The target is a glutaredoxin domain-containing protein from Chlorophyta.

Target sequence: MSASCAAVVRRSVQSCRAAPAPLRARAAARGVSTRSSVRVRAAGGDLKAEIKERNAANPVVVYSKTYCPFCTRVKSLLQEMGVKPIVIELDVIPDGDTVQATLAGVSGMRTVPQVFIGGELVGGCDDTVAAKTSGRLEGLLAAAGAI

Starting binder sequence: SIFSHLSNNADVYKYIRKLEFKPLEESVKKMLKEKEEQLYEMYGVTRFYQGEDDYIYLFDENFNIKLVIDKNGKLLFLAQ

In silico complex, binder last:
């Protein structure tokens, strides 16, 4: 049973804790980072795309904190209407502060709750309650397929 | 206290809209558990939240403010 791979130099290492040799030749590879440099920027680039994808893929998304009365009010309102939103509890998940900061770049809001229906921001608690009172919330939910 | 100048429920709501909230402290949870039945029977309270101002905001099931107390249970505001 021959399992030996040819060899294998792995570089990357950034790891340079050991092997200094390799930076170049093969790289000519290299200006590389280009490749890296065209990446989405760390300042939440990947996370921003993840947030947008979540908001678009789910009929209703609510960004929340478990100890916020206004978040509880919005979640209760949606539950009374028979809606089961995707709820992101920013005080519970790892990196919730980073998610909230990145979310502000998506929505223009820094506070919770933030309610998205059909991928579009409805707003916070006051906005959601006003939409319910005017009858507009039912239309948004129906158009998104949440009811 | 700031509540000595607030004359109605709307002023309390204006204040708490700008307030950040935090998880209930453990001593506050214990105190609320001991008073829970009384708070429900006297005021209809079913919801408890602690602000970063350390005060406790007590609501009924419909999110109407009923009262505000401090960490020791001292009444600071009673809704009209």

Every structure and effect described here comes from computation rather than experiment.

It seems that F21Q/P23W/Y49R, placed in the starting binder that serves as the first baseline, is highly unfavorable to predicted binding. In the baseline, the binder's loop residues Phe21 and Pro23 rest against target Tyr67, with Phe21 also reaching Pro69, while the binder's Tyr49, on the first strand, covers target Tyr67, Cys68 and Pro69. The mutant cannot be placed reliably. Polar side chains probably suit this largely nonpolar patch poorly, though the three mutations cannot be judged separately.

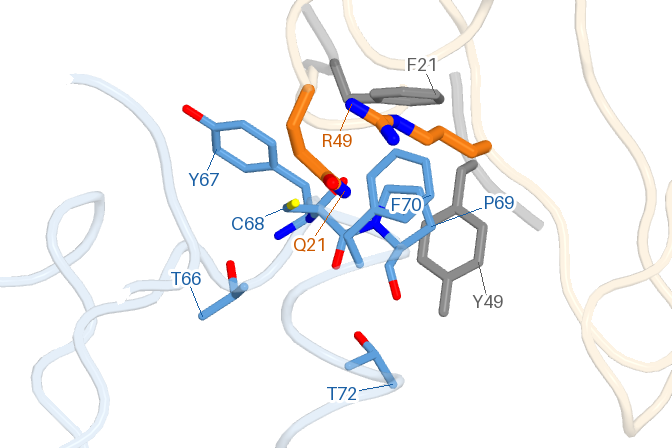
Y49R and F21Q near target Tyr67, Cys68 and Pro69, with old side chains in gray, new ones in orange and target residues in blue. Here and below, any dashes link polar atoms that lie close in one sampled model; some don't hold up in repeat predictions, and the text doesn't count them.

Computed assessment of R17Q/F63E places it far below the baseline. Arg17, on the binder's first helix, forms a salt bridge with target Asp126, and the binder's loop residue Phe63 lies against target Thr72 and Arg73. Glutamine lacks the charge for that bridge, and glutamate lacks the ring's flat surface. Although Glu63 could in principle pair with the arginine, no dependable binding mode emerges.

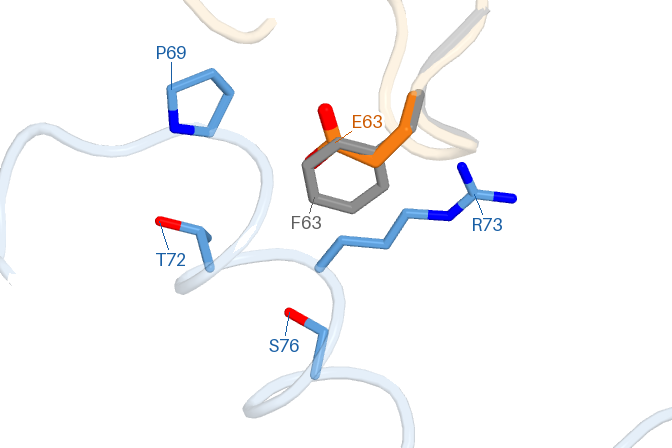
F63E with target Pro69, Thr72, Arg73 and Ser76.

When you put R17M/P23L into the binder, predicted affinity falls sharply, and the position on the target becomes uncertain. Methionine keeps much of arginine's length but cannot pair with target Asp126. Leucine remains nonpolar but lacks the rigid proline ring that meets target Tyr67. Hydrophobicity alone appears insufficient at one or both sites.

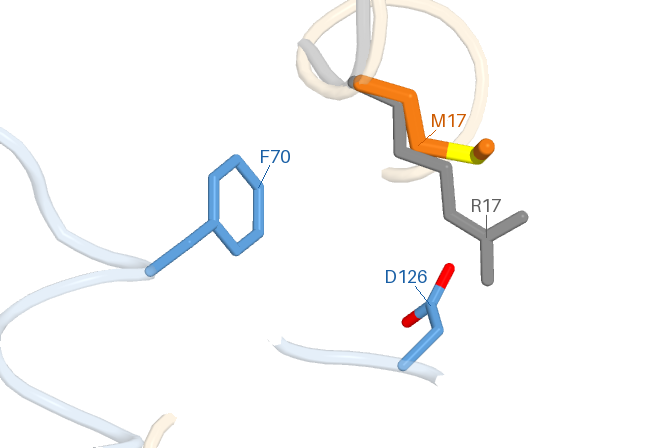
R17M with target Phe70 and Asp126.

The affinity prediction for F48W/Y49F is an improvement over the baseline. Binder position 48 makes no lasting contact with either side chain. Phe49 retains the tyrosine's contacts with target Tyr67, Cys68 and Pro69 and adds Thr72. The binder shifts, its Arg47 gaining a hydrogen bond to target Ser76 and its Phe63 reaching Pro69. Removing the hydroxyl may let the ring at 49 settle more snugly, but an indirect contribution from Trp48 is also possible. This design becomes the baseline.

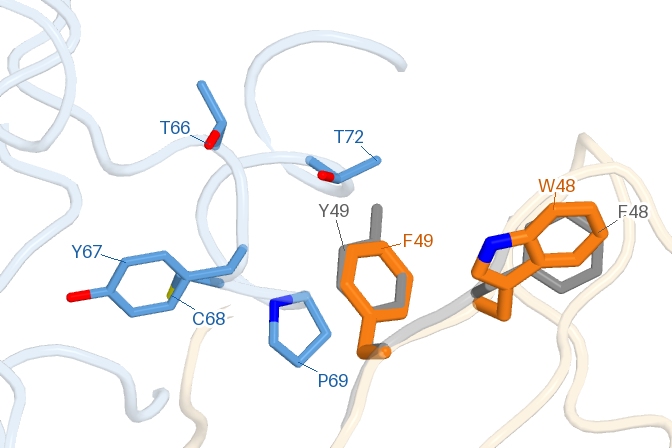
Y49F and F48W with target Tyr67, Cys68, Pro69 and Thr72.

Introducing L19Y/F49Q is expected to lower binding greatly. The binder's loop residue Leu19 only grazes target Cys16, whereas its Phe49 spans Tyr67, Cys68, Pro69 and Thr72. The mutant has no well-defined placement. Exchanging that central ring for a polar amide is a likely cause, although the bulkier Tyr19 may share responsibility.

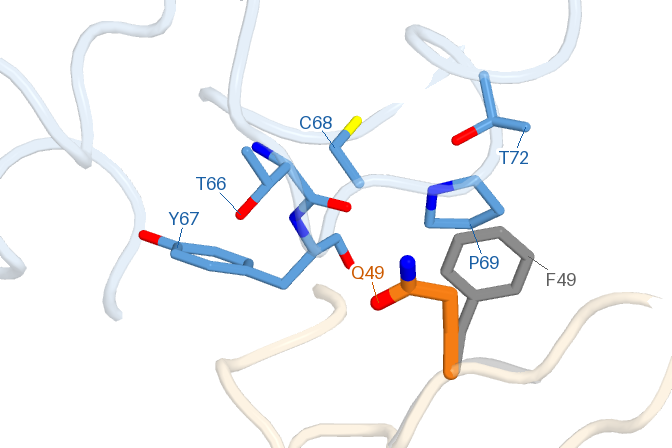
F49Q with target Tyr67, Cys68, Pro69 and Thr72.

It seems that K22R/F63I is inconsequential for predicted binding. Either basic residue at binder loop position 22 merely brushes target Tyr67. Ile63 lies against target Thr72 and Arg73, where Phe63 meets Pro69 and Arg73. As the binder shifts, its Phe59 picks up the Pro69 contact and its Arg47 loses the bond to Ser76. Position 63 evidently need not be aromatic. The baseline stays unchanged.

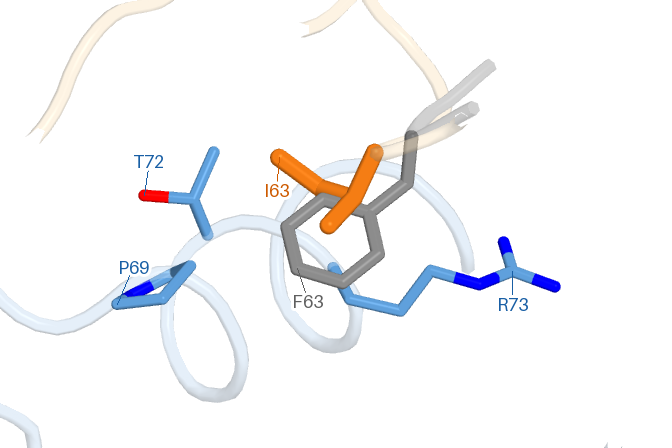
F63I with target Pro69, Thr72 and Arg73.

Computed assessment of R17Q/P23R places it below the baseline. The binder's Gln17 only skims target Phe70 and Asp126, so the salt bridge is gone. Its Arg23 keeps the contact with target Tyr67 and forms a new bridge to Asp91, but the binder moves and its Phe49 loses Tyr67. The new ion pair apparently does not repay these losses.

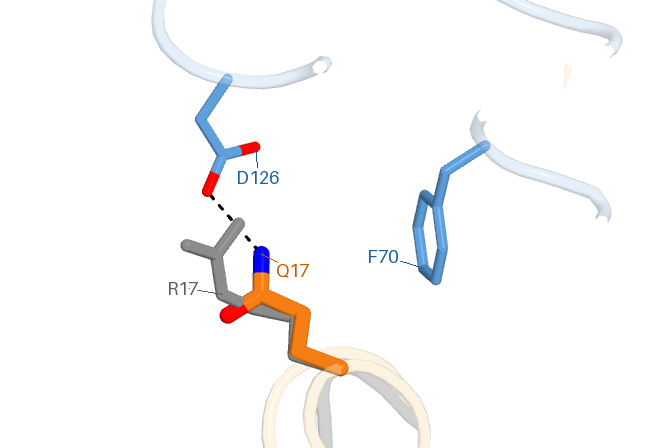
R17Q with target Phe70 and Asp126.

When you put L19F/P23E into the binder, modelled affinity drops steeply, and no credible arrangement of the complex is found. The binder's Leu19 has little contact to lose, but its Pro23 rests on target Tyr67. Glutamate frees the loop backbone and may bring a negative charge near target Asp91. A ring at position 19 could also disturb the loop.

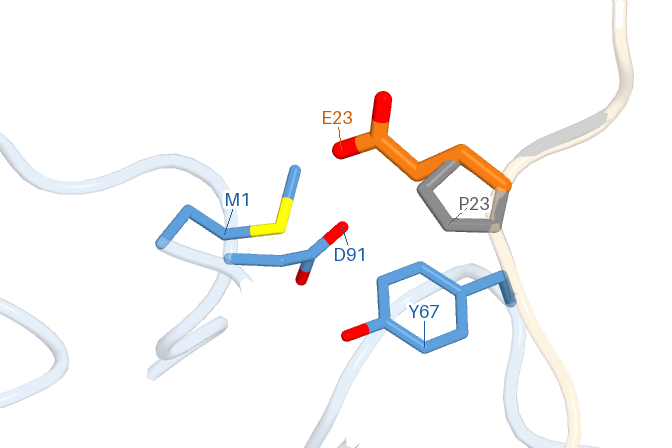
P23E with target Tyr67 and Asp91.

The affinity prediction for E20L/F21Y shows no real departure from the baseline. In the binder's loop, Leu20 gives up the contact that Glu20 makes with target Gln14, while Tyr21 extends the ring's reach from target Pro69 to Tyr67 and Phe70. With a shift in position, binder Arg17 gains Phe70, but binder Arg47 loses its bond to Ser76 and Phe63 leaves Pro69. Gains and losses appear to cancel, and neither mutation is kept.

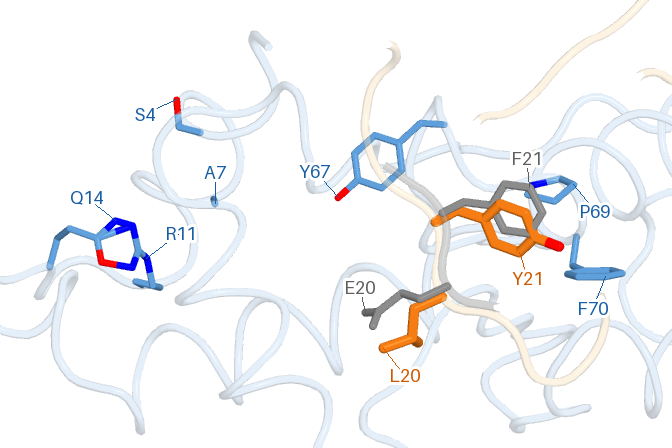
F21Y and E20L with target Gln14, Tyr67, Pro69 and Phe70.

Introducing E20L/F63Y is predicted to lower binding. The binder's Leu20 again has no stable partner. Its Tyr63 leaves target Pro69 and Arg73 for Ile88, Ile93 and Asp95, hydrogen bonding to the last, as the binder docks in a different way. Because E20L is tolerated alongside F21Y, suspicion falls on the added hydroxyl at 63, though that mutation is not tested alone.

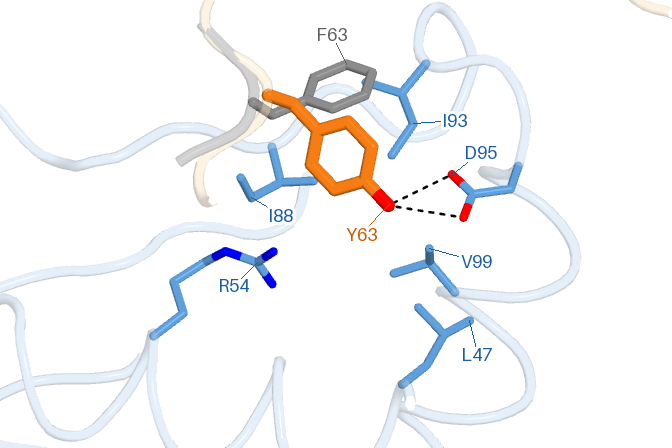
F63Y with target Ile88, Ile93 and Asp95.

It seems that R17I/L19Y is strongly unfavorable to predicted binding. Neither new side chain holds a contact with the target. The salt bridge to target Asp126 disappears, and the displaced binder also loses the bond from its Arg47 to target Ser76. Short, uncharged isoleucine cannot do arginine's job, and the larger ring at 19 offers nothing in return.

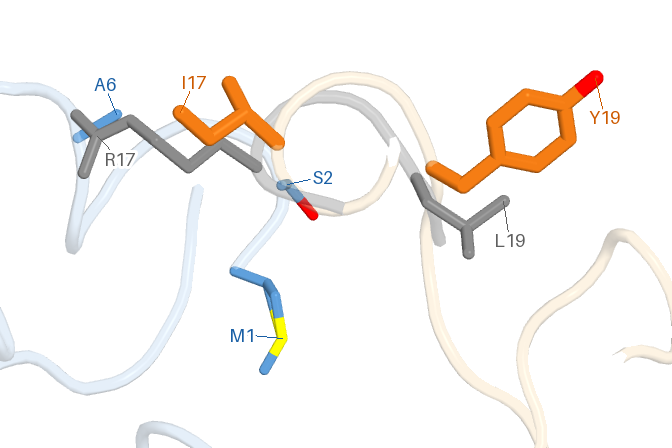
R17I and L19Y with target Met1, Ser2 and Ala6.

Computed assessment of R17D/K22E/F49K puts it far beneath the baseline, with no trustworthy binding mode. Binder position 17 now carries the same charge as its former partner, target Asp126. At binder position 49, a charged lysine replaces the ring covering target Tyr67, Cys68, Pro69 and Thr72. Either change could be damaging, while the binder's Lys22 has only a marginal contact to lose.

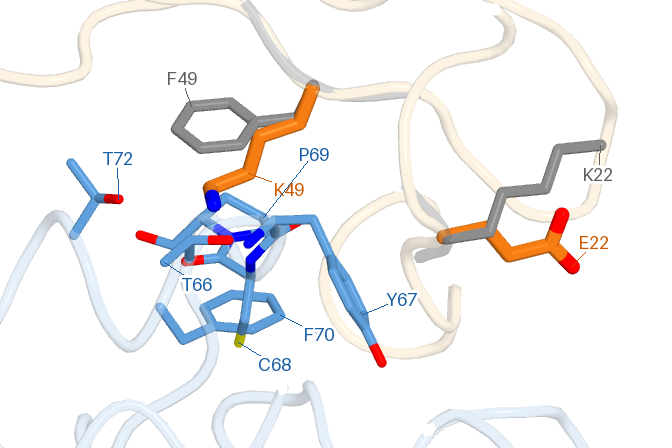
F49K and K22E with target Tyr67, Cys68, Pro69 and Thr72.

When you put E20W/F49V into the binder, predicted affinity falls a long way, and the docking becomes unreliable. Valine preserves nonpolar character at binder position 49 but is probably too small to stretch from target Tyr67 to Thr72. Tryptophan also adds considerable bulk where the binder's Glu20 meets target Gln14, so the loss cannot be assigned to valine alone.

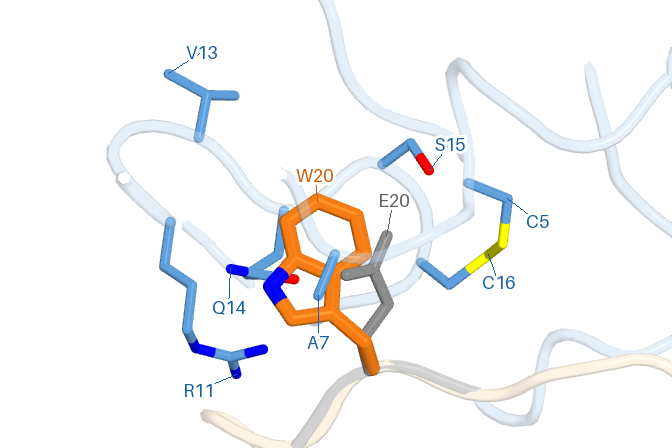
E20W with target Arg11, Val13, Gln14 and Ser15.

The affinity prediction for F21S/R47K/N62Y is a steep decline from the baseline, and the model finds no convincing placement. Serine removes the binder ring that sits on target Pro69. Lysine replaces the strand arginine that hydrogen bonds to target Ser76, while the binder's loop residue Asn62 has no regular partner. Loss of the ring is a plausible cause, consistent with the earlier design containing F21Q.

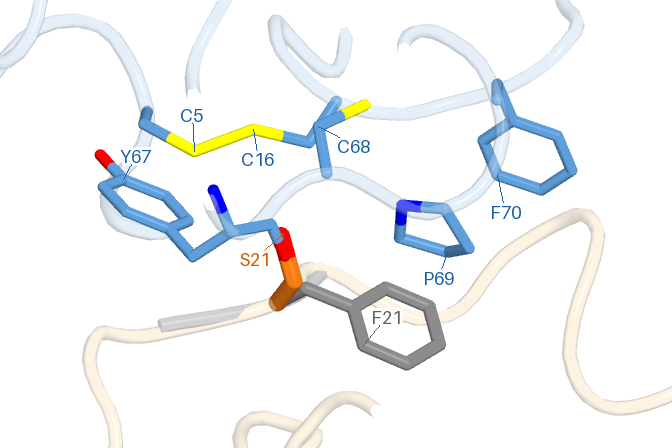
F21S with target Tyr67, Cys68, Pro69 and Phe70.

Introducing R17E/E20D/R47K is expected to weaken binding. In the shifted binder, Glu17 loses target Asp126, Asp20 loses target Gln14, and Lys47 leans on target Thr72 instead of bonding to Ser76. The missing polar contacts fit the decline, but they do not explain why it is milder than with R17I/L19Y.

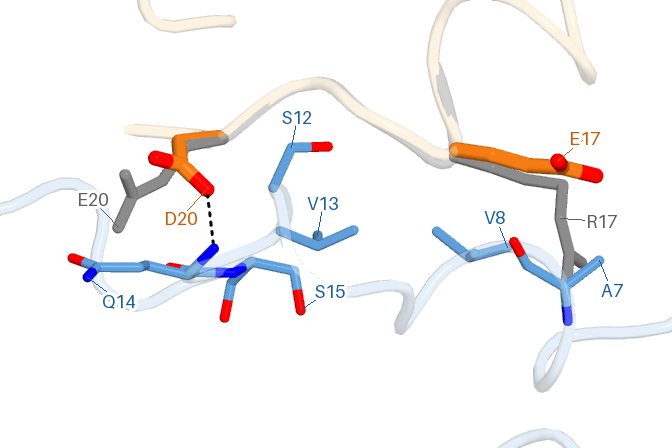
R17E and E20D with target Val13, Gln14 and Ser15.

It seems that I16V/L24A/V68I, placed in the baseline, is highly favorable to predicted binding. Val16, on the binder's first helix, grazes target Phe70 just as isoleucine does, and binder positions 24, in a loop, and 68, on the third strand, make no persistent contact before or after. The binder nevertheless shifts. Its Tyr13 and Arg17 now lie against target Phe70, and Tyr13 hydrogen bonds to Asp126, while its Phe63 leaves Pro69. These modest size changes may reseat the helix by altering the binder's own packing, though none can be credited individually. All three are kept.

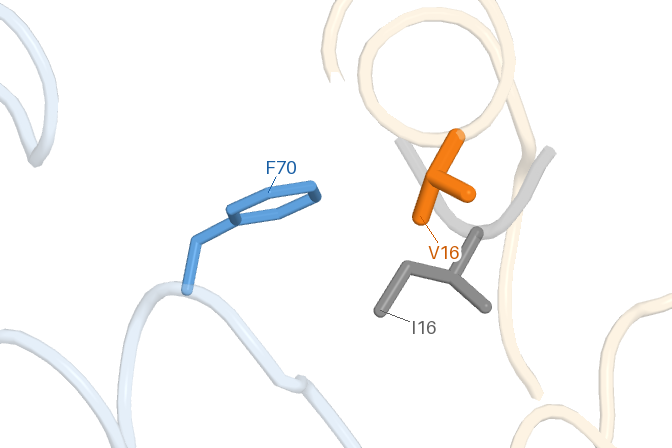
I16V with target Phe70.

That design is the best overall, combining I16V/L24A/F48W/Y49F/V68I, with a confidently modelled interface and predicted binding far above the start.

Final binder sequence: SIFSHLSNNADVYKYVRKLEFKPAEESVKKMLKEKEEQLYEMYGVTRWFQGEDDYIYLFDENFNIKLIIDKNGKLLFLAQ

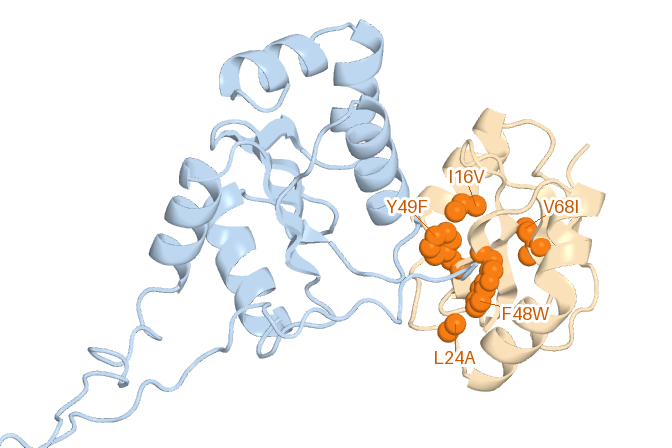
The final complex, with the target in pale blue, the binder in pale orange and side chains that differ from the start as orange spheres.

For this target, the predictions favor a binder that covers the largely nonpolar stretch from Tyr67 to Phe70 and supplies polar partners for Asp126. Binder position 49 is best served by phenylalanine, spanning target Tyr67, Cys68, Pro69 and Thr72; designs with polar, charged or small replacements for the ring all fare much worse. Binder position 21 favors phenylalanine or tyrosine over target Pro69, and position 23 favors proline against target Tyr67. Binder position 63 accepts phenylalanine or isoleucine beside target Thr72 and Arg73, whereas designs with glutamate or tyrosine there decline.

On the binder's helix, the predictions favor Arg17 and Tyr13, each combining contact with target Phe70 and a polar bond to Asp126. Every design that replaces Arg17 loses ground, as does every design with a ring at binder position 19. Because mutations always come in groups, these preferences are inferred from recurring patterns. The largest predicted gain comes from leaving the main contact residues intact and making small nonpolar changes at positions with little or no contact of their own.